Editing a minibinder against a DUF3224 protein

A tryptophan lay on a strand of our target, a DUF3224 domain-containing protein from Mycobacteriaceae, in a site formed from strands and loops. Every structure and outcome here was predicted by computation, and none was measured in an assay.

The target sequence: MTTQINALFEIASWDETPFEDGDSEGDEETKLTEALVKKRYSGDIDATSTTKWLMAYAPDKSATYVGVEHVTGIVGGRRGGLVLMHDGKFTDGVATAVIRVVSGTGELAGATGSGTFRADPAGSVVLDLDG

The starting minibinder, 75 residues long: PDLFDMVVEMLRENGLDELADFFEEAKKNGMSEDELKKEFEKRLKEYGENGILTEAQVRRVRSQFLYLANPYGHQ

The predicted pose of the binder on its target:
Amino acid sequence: MTTQINALFEIASWDETPFEDGDSEGDEETKLTEALVKKRYSGDIDATSTTKWLMAYAPDKSATYVGVEHVTGIVGGRRGGLVLMHDGKFTDGVATAVIRVVSGTGELAGATGSGTFRADPAGSVVLDLDG
Amino acid sequence: PDLFDMVVEMLRENGLDELADFFEEAKKNGMSEDELKKEFEKRLKEYGENGILTEAQVRRVRSQFLYLANPYGHQ
């Protein structure tokens, strides 16, 4: 049985640092960072999360990113933890990602599924949970 | 667009035109992006304390600011 979860999120903190020195001669246009982002969800999710993204910025300041997110609280009426994987892009001030459910705990144990993430800068997530 | 332009646009979309006007003028007068970040937090706090914005509105506007201000291009 697939349950569609619709949620909004607010960013509570965002800490981003390069994980390479900026002294690389000849290629100062490529930037790789890690971002630690904490969020609070509302709507069909009542939870907080911690996300780590690895960001790959292009010279035009667009980016491709991947990461994992650990959601803790209530998701679609089920209490527990949910780990999500993000694969996304950031272009012209808009972030979009596809989401894959990696694992769940508590009442979310055995959860699988997929979803989408968007920020512009208003934040939203849609998940389709199986199980 | 630079951080000032994005913050001004975000503030107008949230109906905070007086604050948007302040930052638009501050850009013309040479305010740095570090100063923008500090001043934004200060003024947003004041708007919450003075009742211009509810706590929920403060959280939403701050969330949008953090999204705009913290990716690599604006740090």

The binder met the site with its fourth helix, where Asn70 and Pro71 rested on that tryptophan, target Trp14. Each variant was made from the running best, initially this starting design, and compared with it.

Variant 1. The modeling suggested that Arg59Lys/Ser63Val greatly loosened binding. Binder Arg59 had formed a salt bridge with target Glu10, while Ser63 lay against Glu10 and Ile11 and hydrogen-bonded to the Ile11 backbone. No reliable pose emerged. Lysine kept the charge, so the lost hydroxyl was a plausible cause, though neither edit was tested alone.

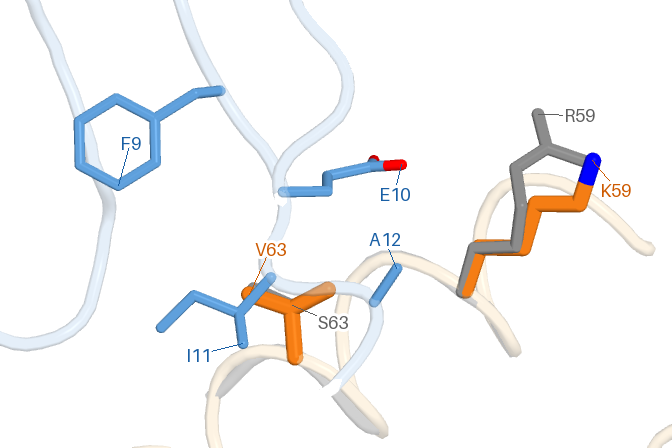
Arg59Lys/Ser63Val overlaid on the earlier pose, with old side chains gray, new ones orange, and target Phe9, Glu10, Ile11 and Ala12 blue. Dashes in these pictures mark polar contacts in a single prediction; the text goes by what most predictions agree on, which may be fewer bonds.

Variant 2. Predicted affinity for Arg59Tyr/Ser63Phe fell sharply, and the binder could not be placed with confidence. These rings could reproduce neither the salt bridge nor serine's hydrogen bond, and may have crowded the target strand.

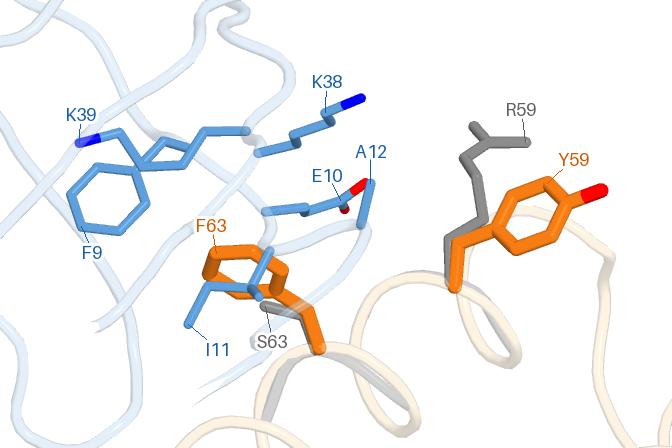
Arg59Tyr/Ser63Phe overlaid on the earlier pose, near target Glu10, Ile11 and Lys38.

Variant 3. Against the running best, Ser63Trp/Tyr67Ile/Gln75Lys was predicted to bind far worse. Binder Tyr67 had nestled among target residues including Ile11, Trp14, Phe90 and Pro121, whereas terminal Gln75 only grazed target Glu16. Without a dependable pose, crowding at 63 and the missing ring at 67 remained only possible explanations.

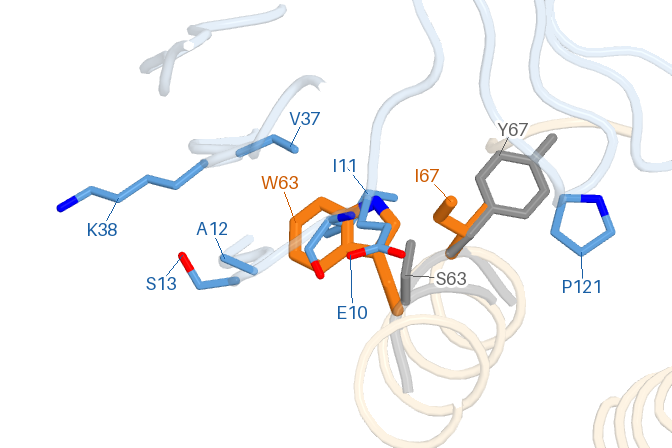
Ser63Trp/Tyr67Ile overlaid on the earlier pose, near target Glu10, Ile11 and Pro121.

Variant 4. Gln64Glu/Tyr72Pro in the binder was expected to lower affinity greatly. Gln64 had touched target Pro121, and Tyr72 had leaned on target Tyr57. The new complex was unsettled. Proline may have distorted the helix, or the added charge may have suited its nonpolar neighbor poorly.

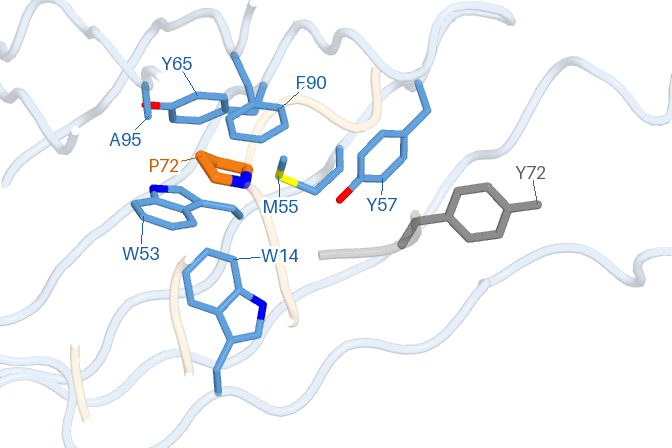
Tyr72Pro overlaid on the earlier pose, near target Trp14, Tyr57 and Phe90.

Variant 5. For Tyr67Trp, the computed verdict was destabilizing for binding. The larger ring reached target Trp53 and Phe117, but the hydrogen bond to the target's Ala95 backbone disappeared, as did binder Arg62's bond to target Ala12. The extra bulk perhaps disturbed the seating of the helix.

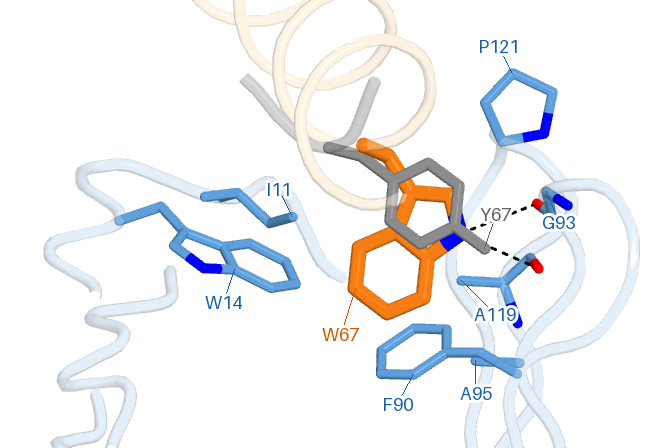
Tyr67Trp among target Ile11, Trp14, Phe90, Ala95 and Pro121.

Variant 6. The modeling suggested that Arg62Pro severely weakened binding, leaving no trustworthy pose. Binder Arg62 had hydrogen-bonded to the backbone of target Ala12. Proline could not donate that bond and, lacking a backbone amide hydrogen, probably disrupted the fourth helix too.

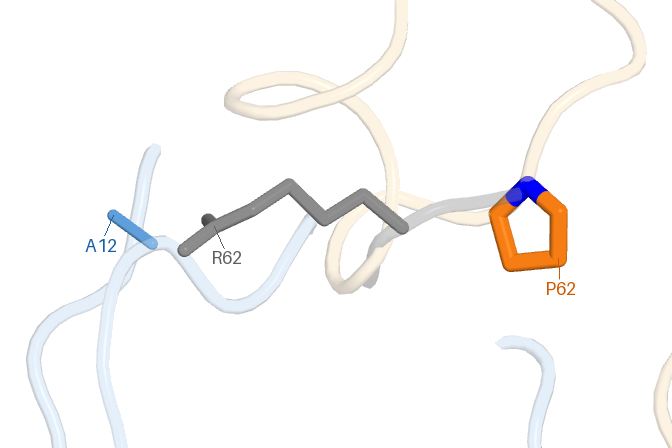
Arg62Pro overlaid on the earlier pose, beside target Ala12.

Variant 7. Predicted affinity for Asn70His/His74Asn went up. Binder Asn70 had touched only target Trp14, while histidine also reached Tyr57 and Phe90, plausibly because its flat ring suited these aromatic neighbors. Position 74, previously without a lasting contact, now brushed target Glu16. Binder Leu66 also gained target Ser13, though Tyr67 lost Trp14. Both edits were carried forward, their separate contributions unknown.

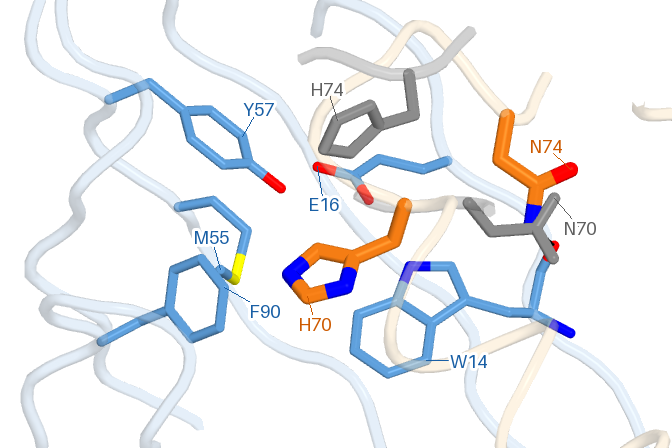
Asn70His/His74Asn with target Trp14, Glu16, Tyr57 and Phe90.

Variant 8. Against the running best, Pro71Met was predicted to bind better. Binder Pro71 had by now settled against target Lys61 and Phe90. Methionine lay against Trp14, Met55 and Phe90, its long, flexible side chain apparently fitting this hydrophobic patch more fully. Next door, binder His70 gained hydrogen bonds to target Trp14 and Glu16, although it and Tyr67 gave up some packing. The edit was kept.

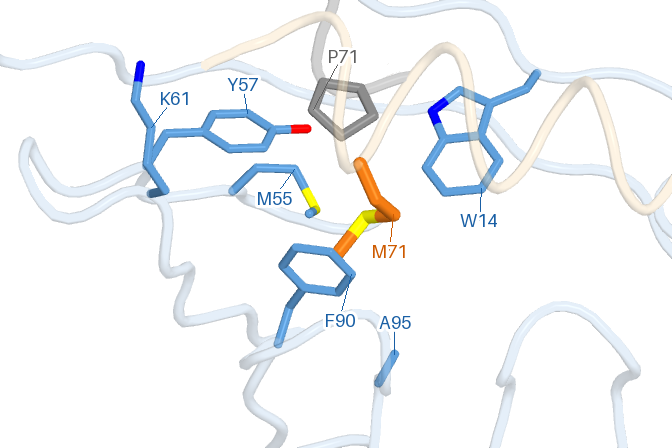
Pro71Met with target Trp14, Met55, Lys61 and Phe90.

Variant 9. For Gln64Phe/Met71Ile/Tyr72Ala, the computed verdict was strongly destabilizing for binding. Binder Phe64 kept target Pro121 and added Ala122, but Ile71 lost Trp14 and Met55, touching only Phe90 and Gly93. Ala72 surrendered the tyrosine's contacts, by then with target Phe90 and Gly93. The shorter reach of branched isoleucine may have mattered, but was not isolated.

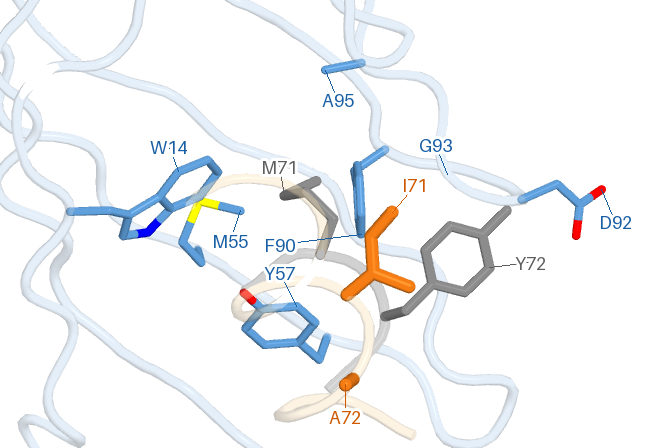
Met71Ile/Tyr72Ala with target Trp14, Met55, Phe90 and Gly93.

Variant 10. Lys42Arg in the binder was expected to leave affinity about the same. This position lay on the third helix, where neither positively charged side chain made lasting contact with the target. The edit was not kept.

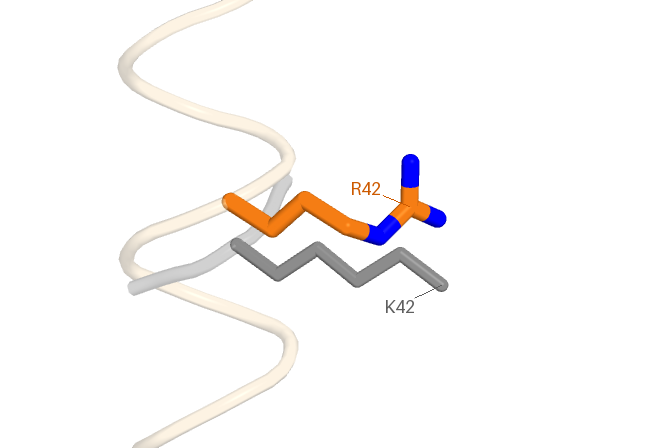
Lys42Arg, with no target residue near enough to draw.

Variant 11. The modeled complex suggested that Met6Leu/Tyr67Phe/Tyr72Ala tightened binding. Without its hydroxyl, binder residue 67 lost hydrogen bonds to the backbones of target Gly93, Ala95 and Ala119, yet fitted against those residues, Phe90 and Pro121. Ala72 still touched target Phe90 but released Gly93. On the binder's first helix, Leu6 met Gly93, where Met6 had held no steady contact, and Met10 met Pro121. Binder Met71 also reached target Trp53. Closer nonpolar packing may have outweighed the lost bonds, and all three edits were carried forward.

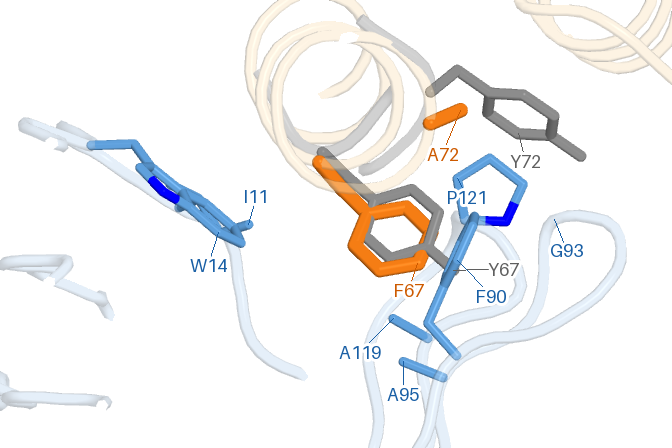
Tyr67Phe/Tyr72Ala with target Phe90, Gly93, Ala95, Ala119 and Pro121.

Variant 12. Predicted affinity for Leu6Asn/Ser63Phe dropped steeply, and no convincing pose was found. A polar amide replaced the leucine beside target Gly93, and a bulky ring replaced the serine bonded to target Ile11. Either could have hurt, although every variant replacing binder Ser63 had fared similarly.

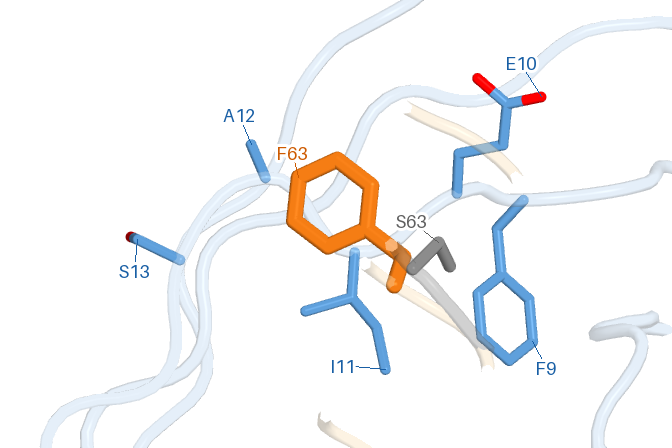
Ser63Phe overlaid on the earlier pose, near target Glu10, Ile11 and Ala12.

Variant 13. Against the running best, Arg62Ile was predicted to bind worse. Isoleucine lost the hydrogen bond to the target's Ala12 backbone and found no lasting replacement, while binder Arg59 came near the like-charged target Arg40. Since isoleucine is easier on a helix than proline, this suggested that the arginine side chain itself contributed.

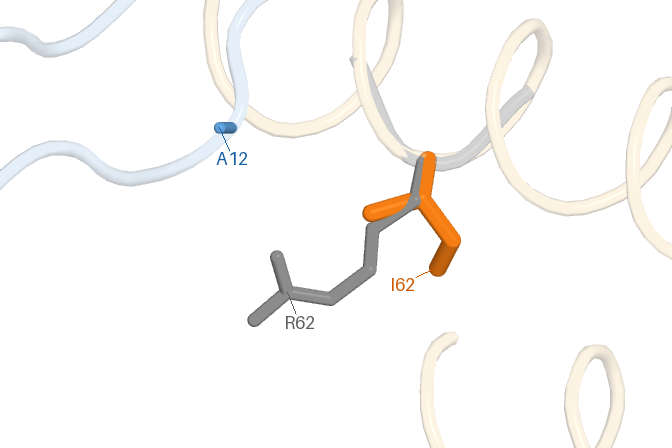
Arg62Ile beside target Ala12.

Variant 14. Phe67Tyr in the binder was expected to lower affinity greatly. The hydrogen bonds to the target backbone at Gly93, Ala95 and Ala119 returned, but binder Leu6, Met71 and Ala72 lost their contacts with target Gly93, Trp53 and Phe90, respectively. This edit isolated the hydroxyl: in this setting, accommodating it apparently cost more in packing and lost hydration than its bonds repaid.

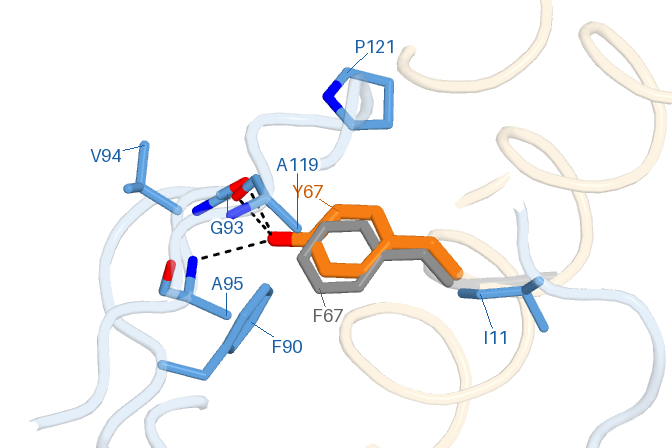
Phe67Tyr with target Phe90, Gly93, Ala95 and Ala119.

Variant 15. For Met71Pro, the computed verdict was strongly destabilizing for binding. Methionine had spanned target Trp14, Trp53, Met55, Tyr65 and Phe90, and proline retained only Phe90. Binder His70 also lost hydrogen bonds to target Trp14 and Tyr57, supporting the idea that methionine both filled the patch and helped position its neighbor.

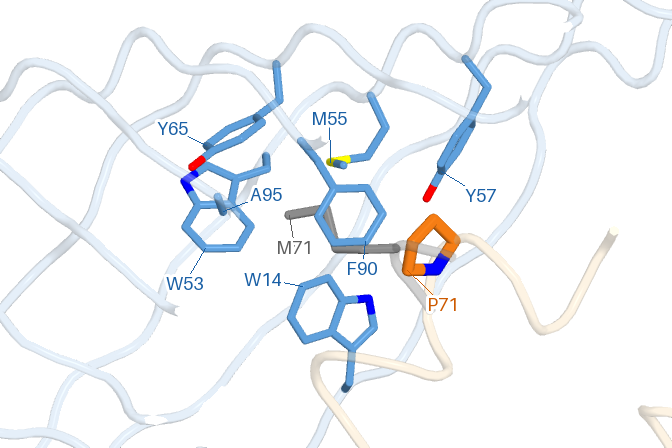
Met71Pro with target Trp14, Trp53, Met55, Tyr65 and Phe90.

Variant 16. The modeled complex suggested that Leu6Ala/Phe67Tyr/His70Phe greatly loosened binding. Binder Ala6 no longer reached target Gly93. Tyr67 made backbone hydrogen bonds but left target Phe90 and Ala95, and Phe70 traded histidine's hydrogen bonds for packing against target Trp14, Met55, Tyr57 and Phe90. The pose shifted, and binder Met10 and Gln64 parted from target Pro121. Since Phe67Tyr alone had been costly, the other edits' effects remained uncertain.

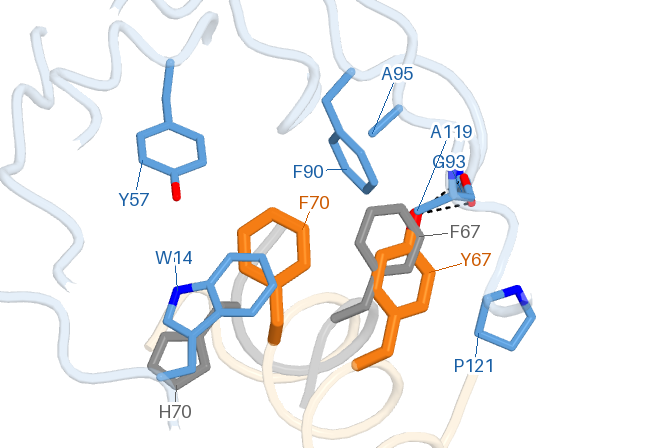
Phe67Tyr/His70Phe with target Trp14, Tyr57, Phe90, Gly93 and Pro121.

The best design overall was variant 11, predicted to bind far better than the start, with a confidently modeled interface. It carried Met6Leu/Tyr67Phe/Asn70His/Pro71Met/Tyr72Ala/His74Asn.

Its sequence: PDLFDLVVEMLRENGLDELADFFEEAKKNGMSEDELKKEFEKRLKEYGENGILTEAQVRRVRSQFLFLAHMAGNQ

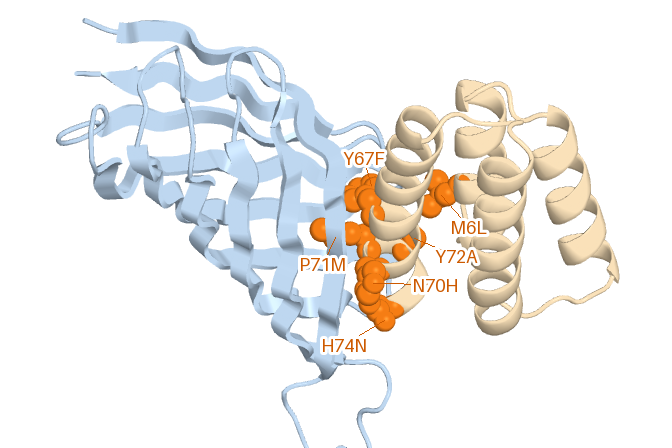
The whole final complex, with the target pale blue, the binder pale orange, and side chains that differ from the start as orange spheres.

So what did this target want? The predictions favored a helix with a nonpolar center: phenylalanine at binder position 67, against target Phe90, Ala95, Ala119 and Pro121, and a long, flexible methionine at 71, reaching Trp14, Trp53 and Met55. At one end, they favored binder Arg62 and a small Ser63, hydrogen-bonding to the target backbone at Ala12 and Ile11. At the other, binder His70 bonded to target Trp14 and Glu16, and Asn74 ultimately to Glu16, Lys31 and Tyr57. Binder Leu6 and Ala72 added nonpolar contacts, though they, like positions 63, 70 and 74, were only edited alongside others. The predictions argued against tyrosine or tryptophan at 67, proline at 62 or 71, isoleucine at 62 and, less certainly, anything bulkier than serine at 63.